Engineer: The target is a STAS/SEC14 domain-containing protein from Methylococcaceae: MSAKIISTTDGIVTIKITGLFTYPDQLALQNATIDLIPQQGKISVLSIYEDFQGWSKDDRWEDVSFQEKSDPYIKKMAIVGEEKWRELALMSVGAGFRGFPVAYFQTAELDKAKAWLMSE

The starting binder is a nanobody, numbered sequentially along its chain: EVQLVESGGGLVQPGGSLRLSCTASGMISSSNRMGWYRQAPGNQRELAATIFSSGRAYYADSVKGRFTISRDKNTVYLQMNSLKPEDTAVYYCHLLDTGYYDQPALYWGQGTQVTVSS

Folding the sequences together gives this model.
């Protein structure tokens, strides 16, 4: 499994994605996240790319149905990864049209990403 | 590769309207989205509107209710009504294709200037 929730503390759901991100991985993360929302109220998301190799080919990546269910409960999203993935990651996750801010940080900026998620 | 051809920019008075169009040519999968980013002088490029191949559309808060994005196959249109000086920017058509490659493929148009000035 290339994607796992590794922490759910302080209202931040921390996800680590290793290698190739697949659509089944996204479904598993979405299902796990929706189960947390009734317990925690609004959440923030921290996605950490580790040895990231991009997204698998799949015709389902443009399915936004889960996004419509979960977005009202998300405060902020931070993505941490290598610079070469910044533009594609931000566009793929829909930065600018989601109902919450999305920001991308370089791998060395993990502490900055956590501080940003805690800020107003 | 994919090529994007944009048109429709220009100079217009506040309160006026413009319609942008963009046609994508080349090999495009059924799993894609098209849309418009804009860049005002001194600012970073920002999303204005996007539309998925399914027809589902999304808008930046700053343009909701004034801009309408629509799509006919591989041609996308942006109807911009009630234009304000703040809408002055270069508007870039984009296409993100998630269906043909192991990675999403991103393409940009050359940009078209929109100027809202009295």
């Amino acid at each position: 499994m290339s994607a796992k929730i590794i922490s759910t503390t302080d209202g931040i759901v921390t996800i680590k994605i290793t290698g190739l991100f697949t659509y089944p991985d996204q479904l598993a993360l979405q299902n796990a996240t929706i189960d947390l929302i009734p317990q925690q109220g609004k959440i923030s998301v921290l996605s950490i790319y580790e040895d990231f190799q991009g997204w698998s080919k799949d015709d389902r990546w443009e399915d936004v149905s889960f996004q419509e269910k979960s977005d009202p409960y998300i405060k902020k999203m931070a993505i941490v990864g290598e610079e070469k993935w910044r533009e594609l990651a931000l566009m793929s996750v829909g930065a600018g049209f989601r109902g919450f801010p999305v920001a991308y940080f370089q791998t060395a900026e993990l502490d900055k990403a956590k501080a940003w998620l805690m800020s107003e | 590769e994919v090529q994007l051809v944009e048109s429709g920019g220009g100079l217009v008075q506040p309160g006026g309207s413009l319609r942008l169009s963009c046609t994508a040519s080349g090999m495009i999968s059924s799993s894609n989205r098209m849309g418009w980013y804009r860049q005002a002088p001194g600012n970073q490029r920002e999303l204005a509107a996007t539309i998925f191949s399914s027809g589902r559309a999304y808008y930046a808060d700053s343009v909701k209710g004034r801009f309408t994005i629509s799509r006919d196959k591989n041609t996308v249109y942006l109807q911009m009504n009630s234009l304000k000086p703040e809408d002055t920017a270069v508007y870039y058509c984009h296409l993100l294709d998630t269906g043909y490659y192991d990675q999403p493929a991103l393409y940009w148009g050359q940009g078209t200037q929109v100027t809202v000035s009295s």

Analyst: Every structure and binding verdict here is computed, not measured.

Engineer: Binder T98, in CDR3, packs on target W61 and hydrogen-bonds to E62. Is T98W likely to hurt the interaction?

Analyst: No, it should help, so this mutant becomes the incumbent, our best design so far. Tryptophan keeps the hydrogen bond and lies against target W55, W61, E62 and S92. Its broad ring probably covers surface that threonine cannot reach.

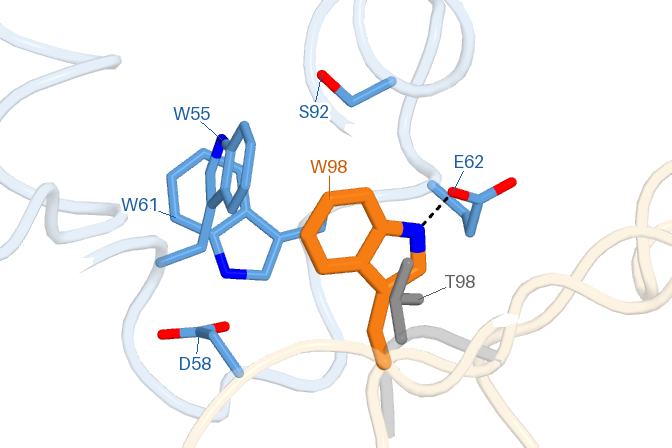
T98W near target W55, W61, E62 and S92, with the old side chain gray, the new one orange and target residues blue. The close-ups each come from a single predicted structure, whose polar contacts are dashed; the text goes by what most predictions agree on, which may be fewer bonds.

Engineer: Binder R33, in CDR1, forms a salt bridge with target E62 and hydrogen-bonds to the backbone of M91 and S92. Is R33M better, worse or the same?

Analyst: Worse, by prediction. Methionine only rests against target M91, and binder W98 loses part of its grip. Binder S53 gains a hydrogen bond to E62, but that apparently cannot replace arginine's charge and hydrogen-bond donors.

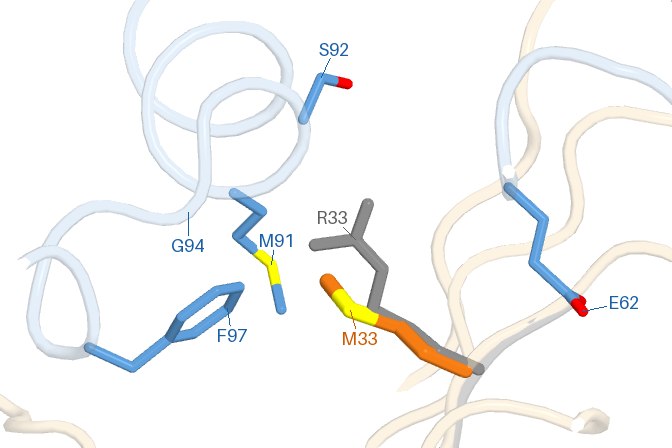
R33M beside target E62, M91 and S92.

Engineer: Binder Y100, in CDR3, only grazes target K57. What affinity change is expected for Y100A?

Analyst: None to speak of is predicted. Alanine grazes the same lysine, so the ring probably contributes little. The incumbent stays.

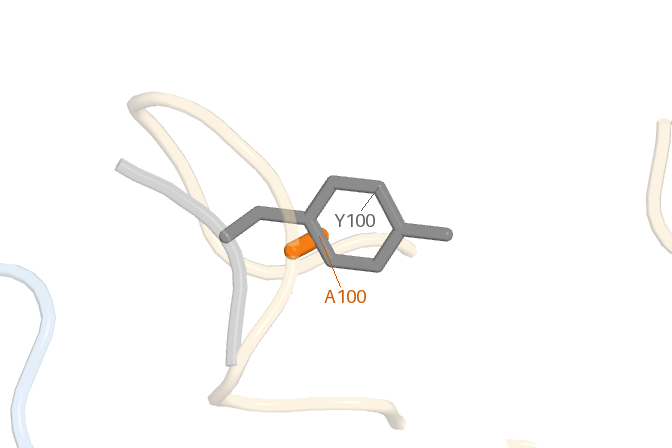
Y100A, with no target residue close enough to be drawn.

Engineer: Does R33Y strengthen, weaken or preserve binding, given the binder arginine's links to target E62, M91 and S92?

Analyst: It weakens it, by this estimate. Tyrosine keeps a hydrogen bond to the target's M91 backbone and contacts F97, but has no charge to pair with E62. Despite new hydrogen bonds elsewhere, binder W98 again loses its hold on W55 and its bond to E62. Arginine may help seat that tryptophan.

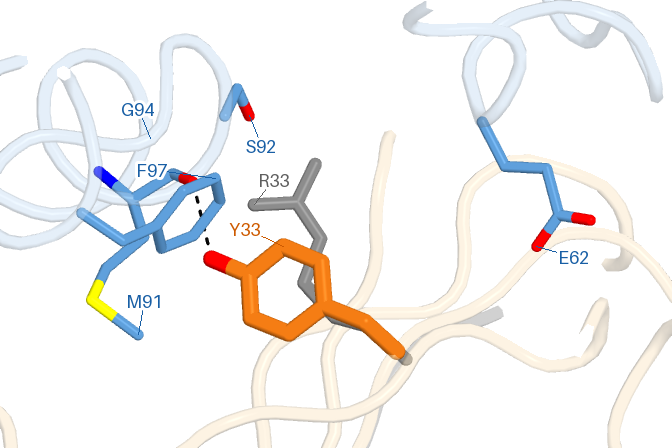
R33Y among target E62, M91, S92 and F97.

Engineer: In the binder, Y58 of CDR2 touches target V64 and F97 and hydrogen-bonds to E68. In CDR3, H94 rests on target M91 and G99 skims K57. Does Y58A/H94V/G99W hold the target more firmly?

Analyst: No, about as firmly in the prediction, so none is kept. A58 retains only target F97, V94 still meets M91, and W99 spreads over S56, K57, D58 and W61. Binder D102 also gains a salt bridge with K57. Gains may offset losses, but the individual effects cannot be separated.

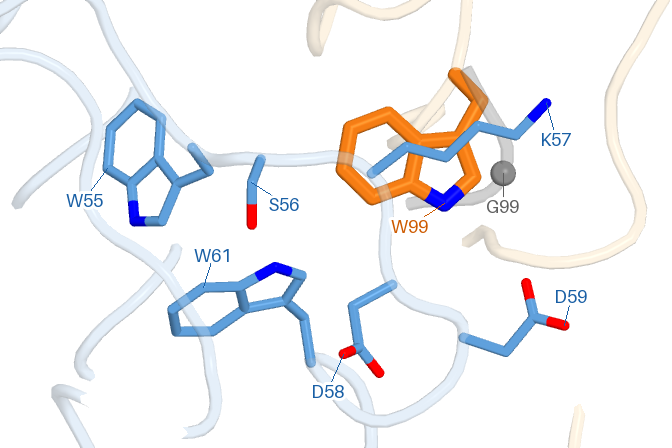
G99W beside target S56, K57, D58 and W61.

Engineer: Binder Y101, in CDR3, leans on target K57. Rate Y101E as positive, negative or null for affinity.

Analyst: Null, the prediction says, and the incumbent stands. Glutamate lies against the lysine without forming a salt bridge. Nearby opposite charges need not pair, especially if water competes for them.

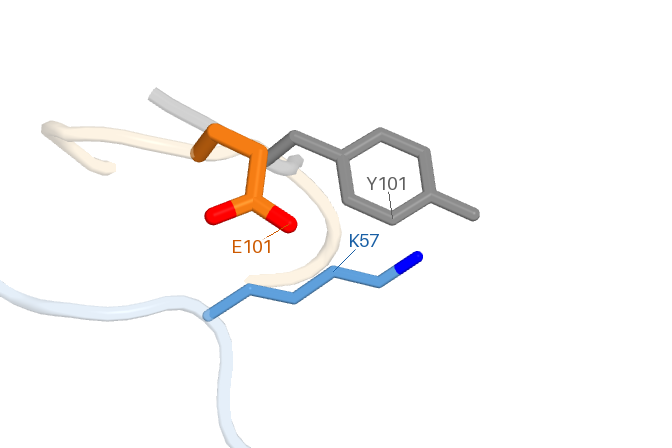
Y101E next to target K57.

Engineer: Is Y100R likely to hurt, replacing the binder tyrosine that brushes target K57?

Analyst: No, predicted binding stays about the same. Arginine also barely reaches K57, while binder Q103 slips off target W85. With alanine equally tolerated, position 100 looks peripheral. We keep tyrosine.

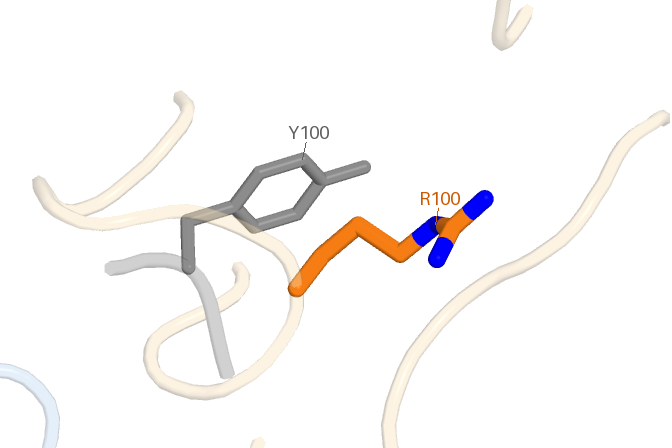
Y100R, with no target residue within drawing range.

Engineer: Binder Y58 contacts target V64 and F97 and bonds to E68. How does Y58D compare with the incumbent?

Analyst: It is predicted to be worse. Aspartate keeps only the F97 contact. Losing the ring and hydrogen bond probably costs something, and a negative charge may be unwelcome near target E68. Alanine lost the same contacts, but its companion mutations could have masked that.

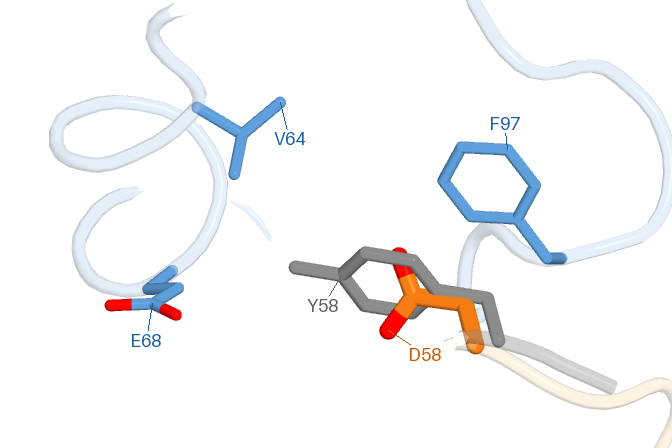
Y58D near target V64, E68 and F97.

Engineer: What is expected of R33L, at the binder arginine that ties target E62 to the backbone of M91 and S92?

Analyst: A large decrease in predicted affinity. Leucine makes no lasting target contact. Binder S53 and S54 pick up hydrogen bonds to E62, yet W98 loosens again. Methionine and tyrosine at least reached target M91, which may explain their smaller penalties.

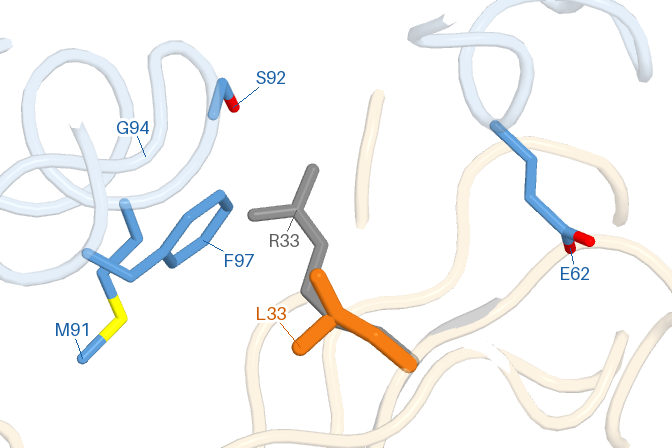
R33L with target E62, M91, S92 and F97.

Engineer: Binder F52, in CDR2, sits against target E62, V64 and F97. What is your estimate for F52Y?

Analyst: It preserves binding, by this estimate. Tyrosine touches the same residues, and its hydroxyl appears to find no partner. The incumbent is unchanged.

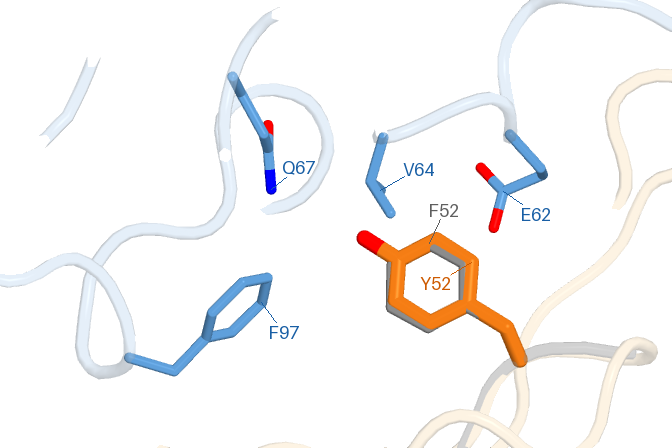
F52Y against target E62, V64 and F97.

Engineer: Besides F52 on that patch, binder W98 covers target W55, W61, E62 and S92, and Q103 in CDR3 touches W85. Does F52I/W98V/Q103Y bind more firmly?

Analyst: No, far less firmly, as modelled. I52 trades target V64 and F97 for D63, V98 gives up W55 and S92, and Y103 only skims W55. Binder R33 also loses its salt bridge. Shrinking the tryptophan is a plausible cause, given its earlier benefit, but no mutation is isolated here.

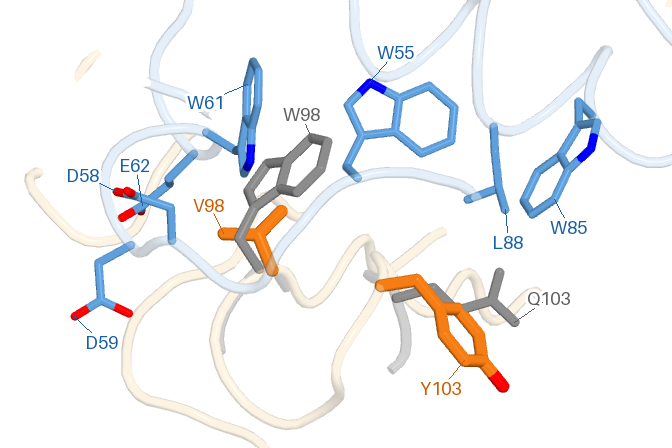
W98V and Q103Y near target W55, W61, E62 and W85.

Engineer: Binder L96, in CDR3, makes only glancing contact with target L88, M91 and S92. How do you rate L96F?

Analyst: Positive for predicted affinity, and it joins T98W in the new incumbent. Phenylalanine settles onto target M91 and S92, probably filling space that leucine left open. Binder R33 gains contact with F97, although H94 loses M91 and a few other contacts shift.

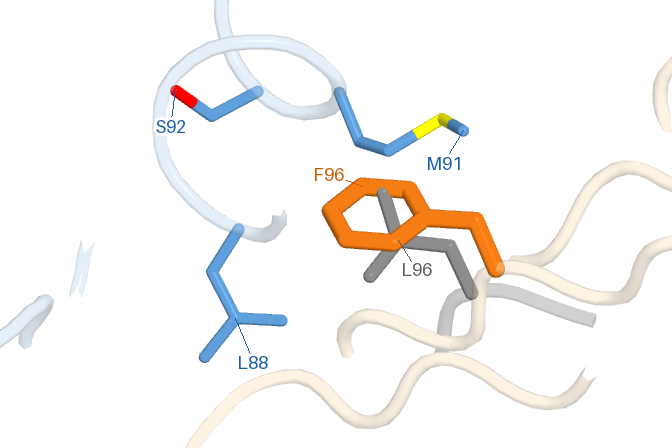
L96F beside target L88, M91 and S92.

Engineer: Binder S30, in CDR1, has no stable contact, R56 in CDR2 pairs with target E68, and W98 lies on W55, W61, E62 and S92. Is S30P/R56S/W98R likely to hurt?

Analyst: Yes, it is predicted to. Neither P30 nor S56 holds the target, so the E68 salt bridge disappears. Binder R98 forms one with E62 but leaves W55 and S92. The new pairing apparently fails to cover the losses, though the blame cannot be divided.

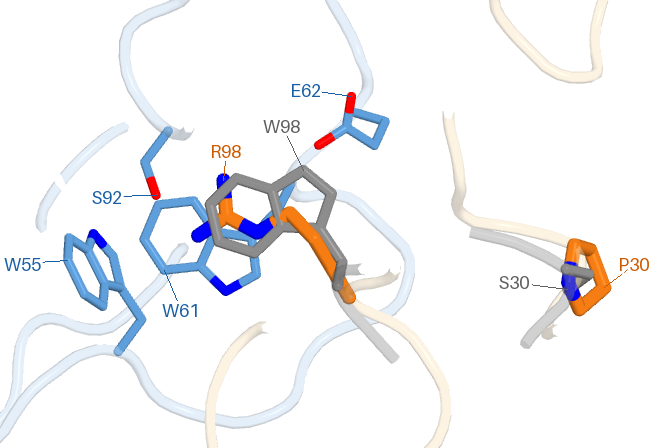
W98R and S30P, with target W55, W61, E62 and S92.

Engineer: In this incumbent, binder F52 touches target E62 and F97. Is F52D better, worse or the same?

Analyst: About the same by prediction, so it is not adopted. Aspartate loses the packing and puts a negative charge near target E62, which would ordinarily be unfavorable. A new hydrogen bond from binder S53 to E62 may compensate, but the contacts do not fully explain the tolerance.

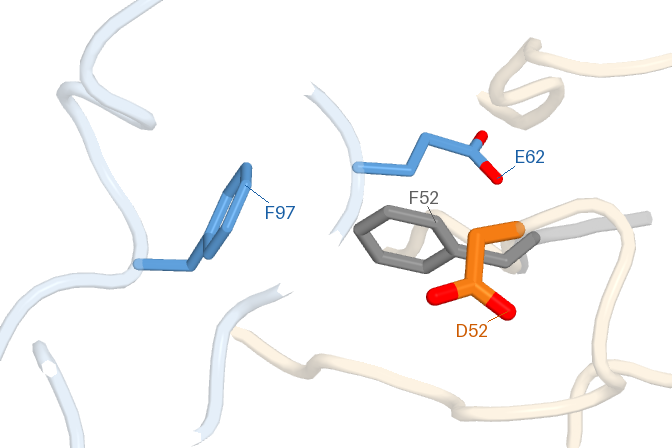
F52D near target E62 and F97.

Engineer: With F96 now in the binder and F52 on target E62 and F97, what change is expected from F52Y?

Analyst: Again, essentially none in predicted affinity. Tyrosine keeps those contacts and adds target V64, to no evident benefit. Position 52 seems permissive, and the incumbent stays.

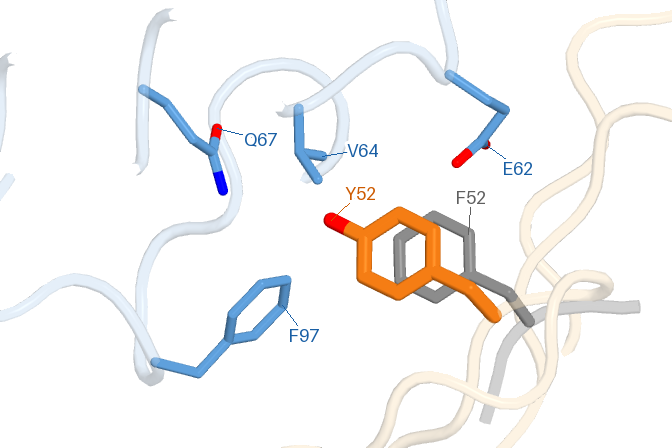
F52Y beside target E62, V64 and F97.

Engineer: Binder Y58 hydrogen-bonds to target E68 and rests on F97. Does Y58W strengthen, weaken or preserve binding?

Analyst: It weakens it, by this estimate. Tryptophan reaches target V64, F97 and R98, but the E68 bond goes, and binder F52 comes off F97. Aspartate also lost that bond, so tyrosine's hydroxyl probably matters more than added bulk.

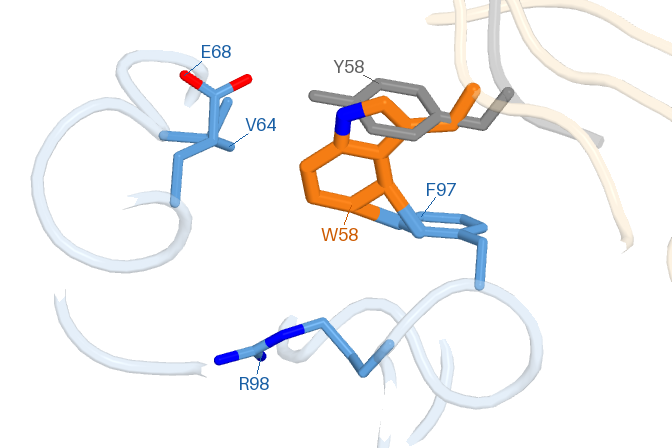
Y58W among target V64, E68, F97 and R98.

Engineer: Binder S30 lacks a steady partner, F52 touches target E62 and F97, and L106 in CDR3 lies on E87 and M91. Does S30K/F52L/L106S hold the target more firmly?

Analyst: Yes, it is predicted to, and all three mutations are kept. K30 only brushes target E62, and L52 moves onto V64. S106 hydrogen-bonds to target E87, as does binder framework W108, while H94 regains M91. Giving that glutamate polar partners is a plausible benefit, but none of these mutations was tested alone.

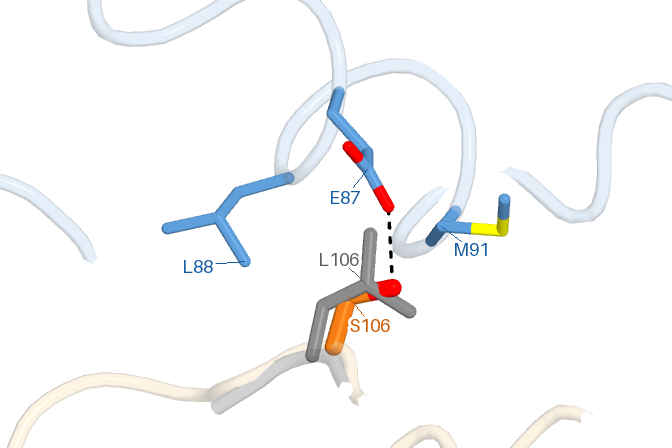
L106S beside target E87, L88 and M91.

Engineer: Which design is best overall?

Analyst: The one carrying S30K/F52L/L96F/T98W/L106S, with a confidently modelled interface and far better predicted binding than the start: EVQLVESGGGLVQPGGSLRLSCTASGMISKSNRMGWYRQAPGNQRELAATILSSGRAYYADSVKGRFTISRDKNTVYLQMNSLKPEDTAVYYCHLFDWGYYDQPASYWGQGTQVTVSS

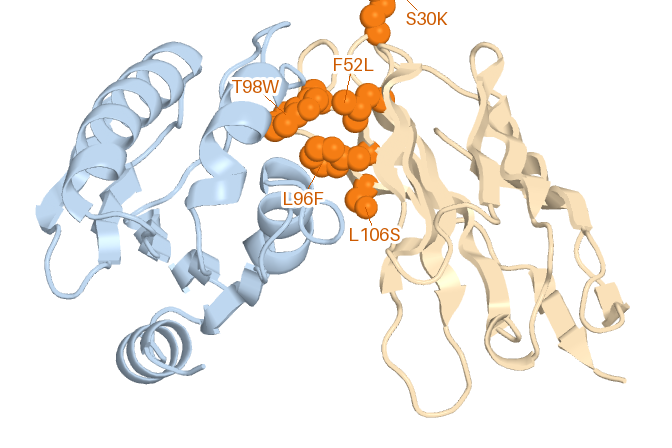
The final complex, with the target pale blue, the binder pale orange and side chains that differ from the start as orange spheres.

Engineer: What does this target want from a binder?

Analyst: The predictions favor large aromatics at two CDR3 positions: tryptophan at 98, against target W55, W61, E62 and S92, and phenylalanine at 96, against M91 and S92. Each helps as a single mutation. The binder's framework adds packing, with Y37 and W108 on target M91 and L47 on G96 and F97.

They also favor particular polar partners. Binder R33 outperforms every replacement tried. In the final model it bonds to the target's M91 backbone and lies on F97 without its earlier E62 salt bridge, so charge may be only part of its value. Binder Y58 supplies both a ring for F97 and a hydroxyl for E68. R56 pairing with target E68 and S106 bonding to E87 look useful, though that evidence comes only from combined mutations.

Binder positions 52, 100 and 101 tolerate the single substitutions tried. The predictions argue against methionine, tyrosine and especially leucine at 33, against aspartate or tryptophan at 58, and probably against giving up the tryptophan at 98.